# Mutations in an antibody Fv against an EfeO-type cupredoxin-like protein

The target is an EfeO-type cupredoxin-like domain-containing protein from a Gemmatimonadota bacterium.

Target sequence, possibly a single domain: MRPRYLTALAALTCVLAAGACERSDPELQPDDLLRDSLGLGDADRVHTVRISTEADRERAEPATVEIVPGDLVQFMTEDRRPHTVAFLMDSLPDAEAAFLRGGAQEGSPPLVDPESRFLVSFRDAPEGRYPFVVEGTGEAARGVVVVAPPQGRR

Starting Fv, with heavy (HC) and light (LC) chains each numbered sequentially: VH: EVQLVQSGAEVKEPGSSVKVSCKASGGTLSRYAFSWVRQAPGQGLEWMGVIIPLFGKINYAQKFQGRVTITADESTTTVYMELSSLRSDDTALYYCARSPLYDKNGKVGPTAMDPWGQGTLVTVSS VL: AIRMTQSPSSLSASVGDRVTITCRASQSVYSRLNWYQQKPGKAPKVLIYGASSLQSGVPSRFSGSGSGTDFTLTISRLQPEDFATYYCQQSFRAPSSFGGGTKVEIK

The two are predicted to dock like this:
Amino acid sequence: MRPRYLTALAALTCVLAAGACERSDPELQPDDLLRDSLGLGDADRVHTVRISTEADRERAEPATVEIVPGDLVQFMTEDRRPHTVAFLMDSLPDAEAAFLRGGAQEGSPPLVDPESRFLVSFRDAPEGRYPFVVEGTGEAARGVVVVAPPQGRR
Amino acid sequence: EVQLVQSGAEVKEPGSSVKVSCKASGGTLSRYAFSWVRQAPGQGLEWMGVIIPLFGKINYAQKFQGRVTITADESTTTVYMELSSLRSDDTALYYCARSPLYDKNGKVGPTAMDPWGQGTLVTVSS
Amino acid sequence: AIRMTQSPSSLSASVGDRVTITCRASQSVYSRLNWYQQKPGKAPKVLIYGASSLQSGVPSRFSGSGSGTDFTLTISRLQPEDFATYYCQQSFRAPSSFGGGTKVEIK
Repeated sequence: MRPRYLTALAALTCVLAAGACERSDPELQPDDLLRDSLGLGDADRVHTVRISTEADRERAEPATVEIVPGDLVQFMTEDRRPHTVAFLMDSLPDAEAAFLRGGAQEGSPPLVDPESRFLVSFRDAPEGRYPFVVEGTGEAARGVVVVAPPQGRR
Repeated sequence: EVQLVQSGAEVKEPGSSVKVSCKASGGTLSRYAFSWVRQAPGQGLEWMGVIIPLFGKINYAQKFQGRVTITADESTTTVYMELSSLRSDDTALYYCARSPLYDKNGKVGPTAMDPWGQGTLVTVSS
Repeated sequence: AIRMTQSPSSLSASVGDRVTITCRASQSVYSRLNWYQQKPGKAPKVLIYGASSLQSGVPSRFSGSGSGTDFTLTISRLQPEDFATYYCQQSFRAPSSFGGGTKVEIK
């Protein structure tokens, strides 16, 4: 995934528009399934964590996902092995735990097919760290979703 | 077991608005899509719109765009549908219905509507 | 919006008959096609979801088939309680849409 996007030209356009750039990063655009099934659009930002079992270990790629409030994270399986994703609820501060619980987003159902997805909304989410665990037939893997203010906009 | 309990029947004048409620007793609005479907006397089912509260997404059928507003209140686990500028051909039984956002295998997308509310009859006098 | 064409609009049948109802989508909805039964004065009830999956509690005489644009609901041996109106519905893309319905009446 090299420079398919002419970032220099797009960055210049955003600078000249003085922060009026509304289009989300092309790499974070929802795919057709999310658009058709959930009505997501060009303004939505979707981060993908790919899940598989490799060498008898669960894998989450990337393991650290940095997002802004309002972004979505989809945990998407890539193999036919069963997986679950769960946030480490007992290690969360009260506000973060209440946020996930209020949306019933503490953990996924069994994800048993390729391209099964657990989609988590961070709309109105407290800023902070949301550690998660991926379990399946291999050794469990850990990761974290980091919700922080947009870079360059304070 | 979740039940969808709708507000009672209404008789309305042409040009007015109606707001129908749909309370999801024994459940949360999260992880579900809520649709509104109407049925005029002797007619088929007509899809009006959907709200997906978790993602803040709403879609309306083109026929109702500009006249229908669907909202949700998580604190009362209630979904609402408001239809404005009523006319006599809006006389119908209005249903709410719930769909999971995922199937049993984790595939994303609203599935079949189950359960349905009992329906709310809205009569627009002619 | 995806148009759903359902046929026939009505049919007459006897108890024990095999009944077939078809539904055609104006574009592929893959397998995101659901079937509902509605009796007078009642809310619709889901029979089949995902084109061919039988909803829990629904008798096995009901079956669904098809994918893409062409779908079929079959009742293998019609029972007295099956006289009702049947609707297909695509859940692939919002705005969703229903077929026009098929009223199954006693002959």

All structures here are modeled, and every effect on binding is a prediction drawn from them rather than a measurement.

## HC P53A + G56L

This CDR-H2 pair is predicted to be harmless, but no improvement on the parent (the best design so far, here the starting Fv). HC A53 keeps proline's backbone hydrogen bond to target R123, and HC L56 rests against that arginine, which glycine only grazes. Lost packing between HC L54 and target S121 may offset the gain. Neither mutation is kept.

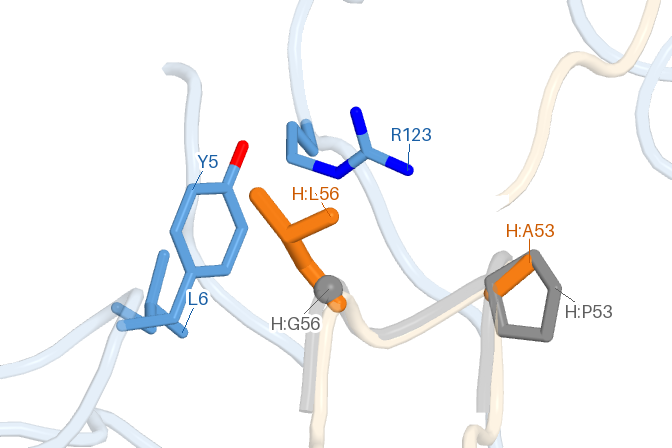
HC P53A + G56L with target Y5, L6 and R123, showing old side chains in gray, new ones in orange and target residues in blue. Only one of the repeated predictions is pictured each time, with dashes for its possible hydrogen bonds; the text goes by what most predictions agree on, which may be fewer bonds.

## HC I52S + V108I

Computed binding goes down with these mutations, and both are dropped. In CDR-H2, the small, polar serine gives up isoleucine's hydrophobic contact with target L38. In CDR-H3, HC I108 still touches target L38 and R117 but trades L33 for L119. The lost L38 contact is a plausible cause, although the pairing prevents firm attribution.

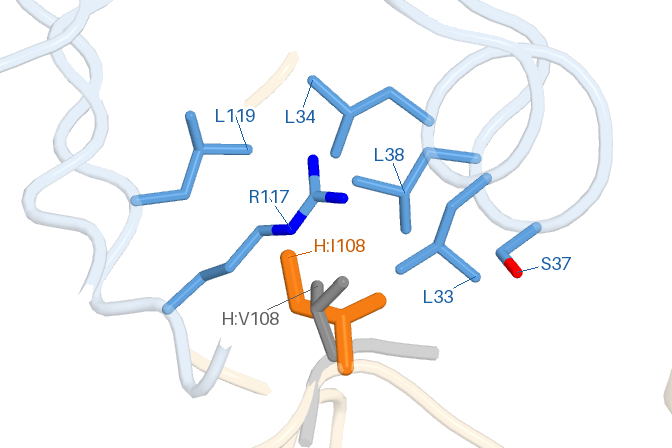
HC V108I with target L33, L34, S37, L38, R117 and L119.

## HC S30A + L54I

The predicted effect is positive, and this variant becomes the parent. In CDR-H1, alanine loses serine's hydrogen bond to the target G102 backbone but stays against G103. HC I54 shifts its packing from target S121 to G103, retaining the Q105 contact and the backbone bond to S121. HC R31 also gains hydrogen bonds to the backbone of target A104 and G107. A closer fit around this stretch may be responsible, but neither mutation can be credited alone.

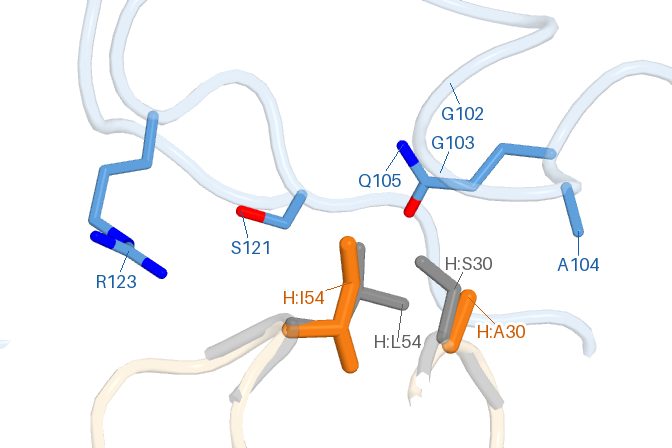
HC S30A + L54I with target G102, G103, A104, Q105, S121 and R123.

## HC I52Q

Glutamine at HC 52 is predicted to impair binding and is not retained. It touches target L38, as isoleucine does, and adds a hydrogen bond to its backbone, but HC R31 loses its bonds to target A104 and G107. A polar amide may be a poorer partner for the leucine side chain than a branched hydrocarbon.

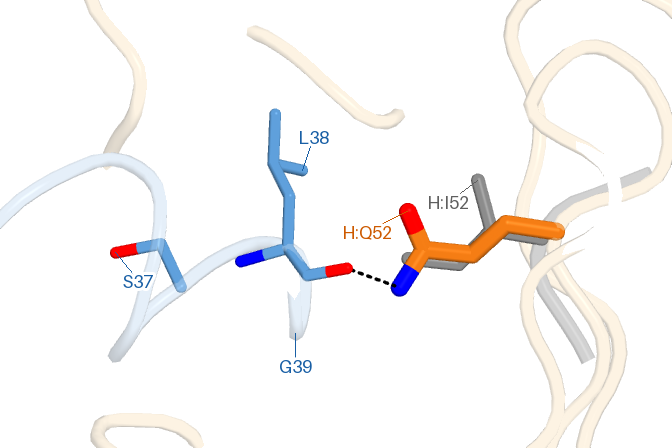
HC I52Q with target S37, L38 and G39.

## HC F55H

By the model, this variant is less likely to bind, so the parent stands. The CDR-H2 phenylalanine spans target L38, L72, L119 and S121, whereas histidine holds only L119. The HC R31 bonds to target A104 and G107 also disappear. The smaller, more polar ring probably covers this leucine-rich patch poorly.

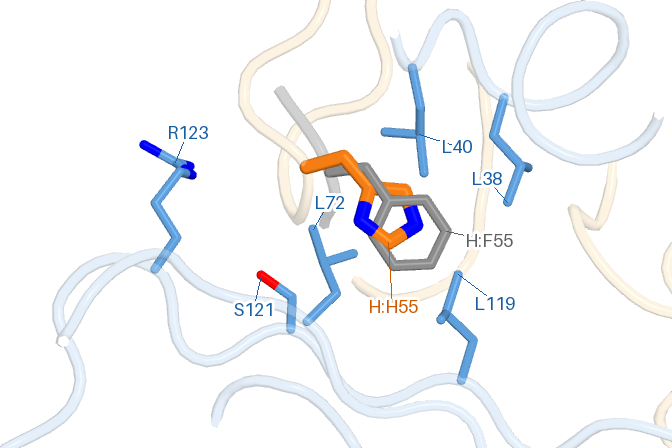
HC F55H with target L38, L40, L72, L119, S121 and R123.

## HC L101R

This CDR-H3 mutation is predicted to be harmful and is discarded. Leucine only brushes target L38, and arginine makes equally marginal contact with G103, A104 and L119. The new charge finds no acidic partner, and HC R31 loses its backbone partners, target A104 and G107. The cost may therefore be largely indirect.

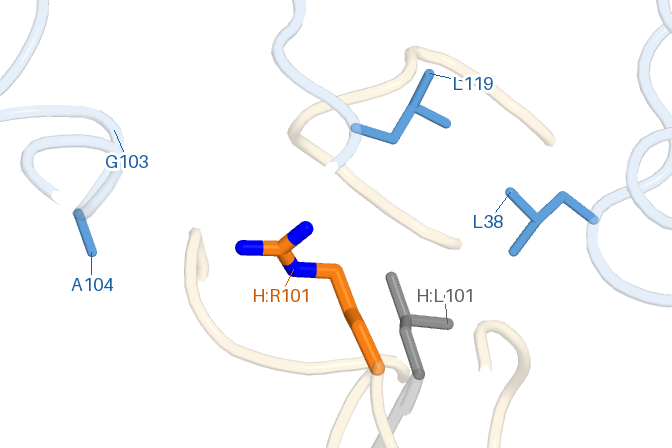
HC L101R with target L38, G103, A104 and L119.

## HC N105M

Computed binding holds about level, and the parent is unchanged. The backbone of HC N105, in CDR-H3, hydrogen-bonds to target S116. Methionine loses that bond and merely skims target V112, D113 and S116, suggesting that the bond contributes little.

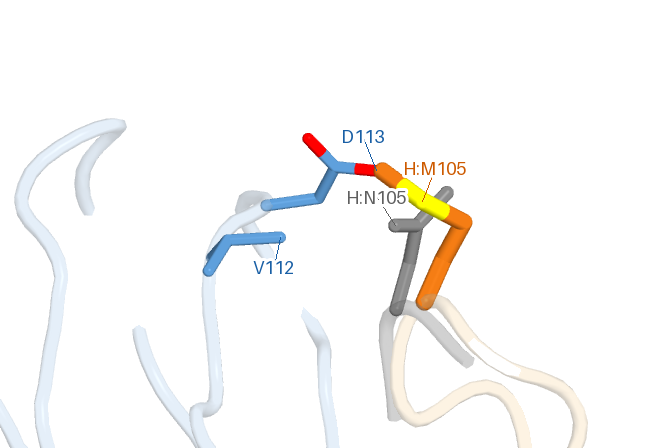
HC N105M with target V112 and D113.

## HC I58T + LC R93S

The predicted effect of this pair is neutral, and neither mutation is carried forward. HC 58 has no consistent target contact with either side chain. In CDR-L3, serine removes the salt bridge to target D36, while neighboring LC A94 gains a backbone hydrogen bond to that aspartate. The bridge is either of little value or compensated.

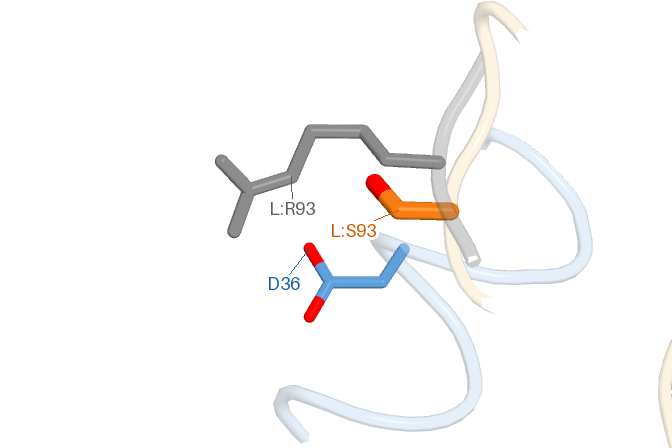
LC R93S with target D36.

## HC G109P

Computed binding goes down sharply, and the mutation is rejected. This CDR-H3 glycine lightly touches target S37 and L38. Proline has no stable contact, and adjacent HC V108 comes away from L38. Proline restricts backbone angles and lacks an amide hydrogen, so it probably disrupts a loop shape that glycine allows.

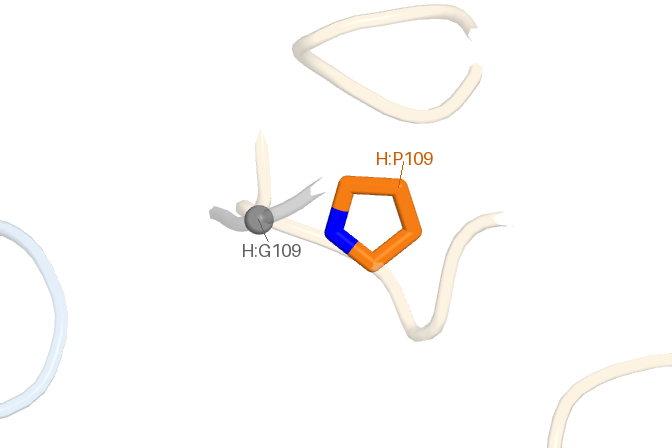
HC G109P, with the old binder overlaid on the new pose and no target residue near enough to draw.

## LC R93H

Histidine here is predicted to be harmless, though without benefit, so arginine stays. The salt bridge to target D36 gives way to a faint contact, while HC Y102 gains packing against target P109 and F118. Together with the serine result, this suggests that the bridge is dispensable.

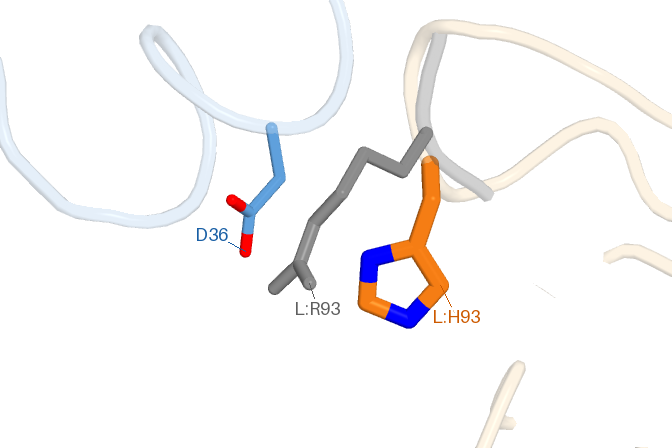
LC R93H with target D36.

## LC A94T

This mutation is predicted to improve binding and joins the parent. Alanine scarcely reaches target D36, whereas threonine forms a backbone-to-backbone hydrogen bond with it, and LC F92 loses its packing there. The β-branched side chain may steady CDR-L3 against the target helix. The bond alone is an incomplete explanation, since it also appears with HC L101R and HC I58T + LC R93S without a net gain.

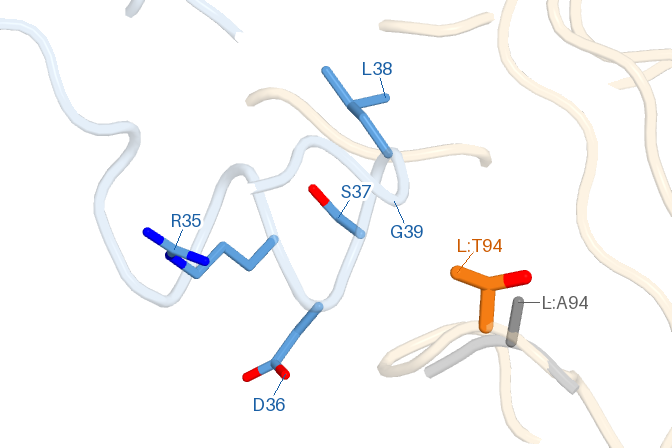
LC A94T with target R35, D36, S37, L38 and G39.

## HC V108D

The model finds this variant about as likely to bind as the parent, and it is set aside. Valine lies against target L33 and L38, while aspartate only grazes L33. HC P110 picks up contact with L38, which may compensate, but the contacts do not fully explain why a charge is tolerated beside these leucines.

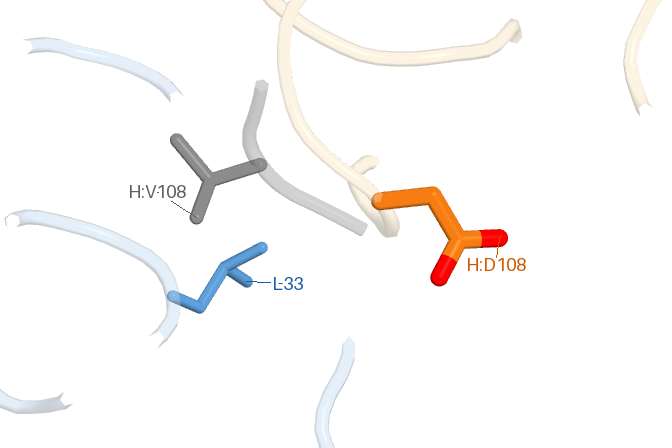
HC V108D with target L33, the old binder overlaid on the new pose.

## HC P110L

The predicted effect is negative, so proline remains. Its ring sits against target S37, a contact that leucine nearly loses despite its greater size. Proline probably provides both a compact surface and a constraint on the shape of CDR-H3.

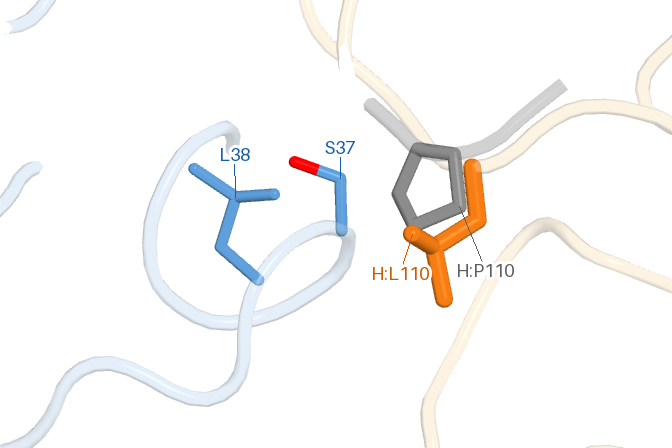
HC P110L with target S37 and L38.

## HC V108L

Leucine at HC 108 is predicted to be helpful, giving a new parent. It leaves target L33, keeps L38 and reaches R117 and L119. Nearby, HC G106 gains a backbone hydrogen bond to target P110, and HC Y102 and P110 meet target P109 and L38, respectively. The longer side chain seems to seat the loop better. Isoleucine reaches the same residues in the weaker HC I52S + V108I variant, where the serine may mask a benefit.

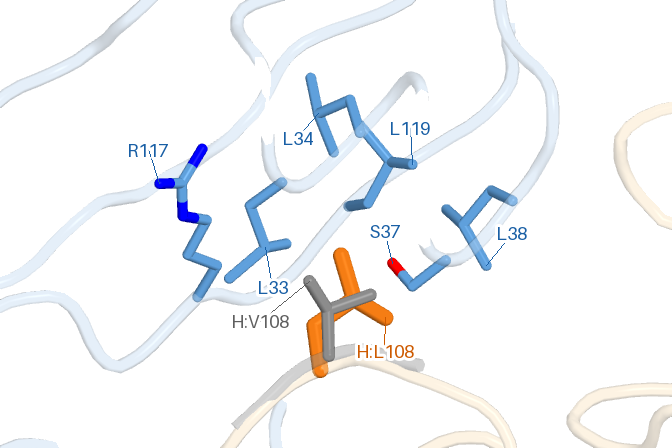
HC V108L with target L33, L34, S37, L38, R117 and L119.

## LC F92W

Computed binding is essentially unchanged, and tryptophan is not adopted. Phenylalanine makes only slight contact with target D36 and S37. The larger residue lies against L33 and D36, and its backbone hydrogen-bonds to S37. The contacts do not explain why this brings no gain.

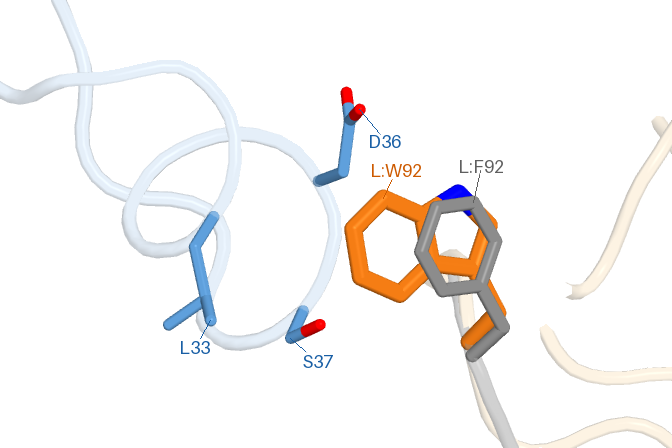
LC F92W with target L33, D36 and S37.

## HC I52G + F55E

Together these mutations are predicted to impair binding, and the parent is retained. Glycine abandons target L38. Glutamate keeps contact with target L72 and S121 and hydrogen-bonds to S121 and R123, but loses L38 and L119 and brings its negative charge near D44. Lost hydrophobic cover and charge repulsion may both contribute.

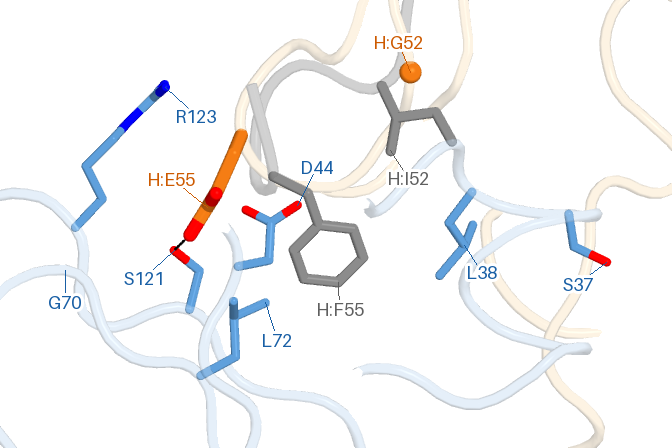
HC I52G + F55E with target S37, L38, D44, G70, L72, S121 and R123.

## HC Y102K + LC T94I

This variant is less likely to bind, by the model, and is not kept. In CDR-H3, lysine replaces tyrosine's packing against target P109 and F118 and its hydrogen bond to the L119 backbone with a bond to the R117 backbone. LC I94 preserves the backbone bond to target D36 and adds contact with S37 and L38. Losing the aromatic ring is the likelier cause, though neither mutation is tested alone.

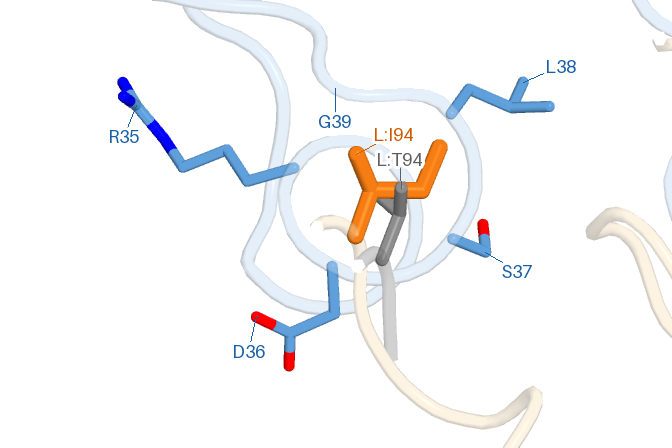
LC T94I with target R35, D36, S37, L38 and G39.

## HC S30A + L54I + V108L + LC A94T

The best design carries these mutations. Its predicted binding is far better than that of the starting Fv, and its interface is modeled with confidence.

Final sequence: VH: EVQLVQSGAEVKEPGSSVKVSCKASGGTLARYAFSWVRQAPGQGLEWMGVIIPIFGKINYAQKFQGRVTITADESTTTVYMELSSLRSDDTALYYCARSPLYDKNGKLGPTAMDPWGQGTLVTVSS VL: AIRMTQSPSSLSASVGDRVTITCRASQSVYSRLNWYQQKPGKAPKVLIYGASSLQSGVPSRFSGSGSGTDFTLTISRLQPEDFATYYCQQSFRTPSSFGGGTKVEIK

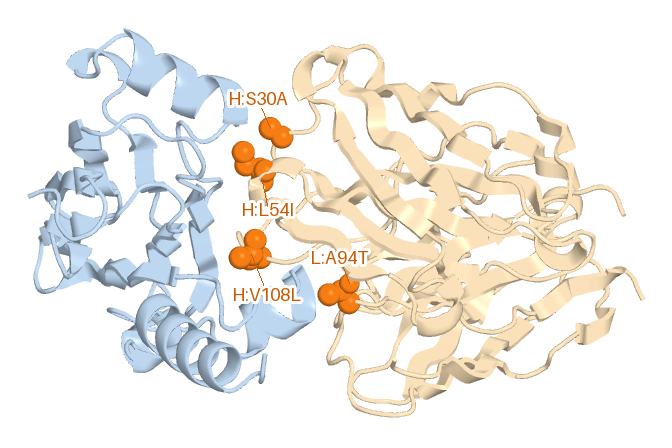
The final complex, with the target pale blue, the binder pale orange and the mutated side chains as orange spheres.

## What the target asks of a binder

The predictions favor hydrophobic cover of target L38, L72 and L119, supplied by isoleucine at HC 52, phenylalanine at HC 55 and leucine at HC 108. Every variant with a smaller or more polar residue at HC 52 or 55 fares worse. HC 108 is more forgiving, tolerating aspartate in place of valine. Tyrosine at HC 102 appears worth keeping against target P109 and F118.

Around this core, the model favors hydrogen bonds to the target backbone. HC R31 reaches target A104 and G107, supported by the HC A30 and I54 pair, and LC T94 meets target D36. The salt bridge from LC R93 appears optional, as does extra bulk at LC 92. The one between HC K57 and target D44 persists but is untested.

CDR-H3 seems to need glycine at HC 109 and proline at HC 110. The predictions argue most strongly against proline at HC 109, and also against arginine at HC 101 and, less certainly, an acidic side chain at HC 55 near target D44.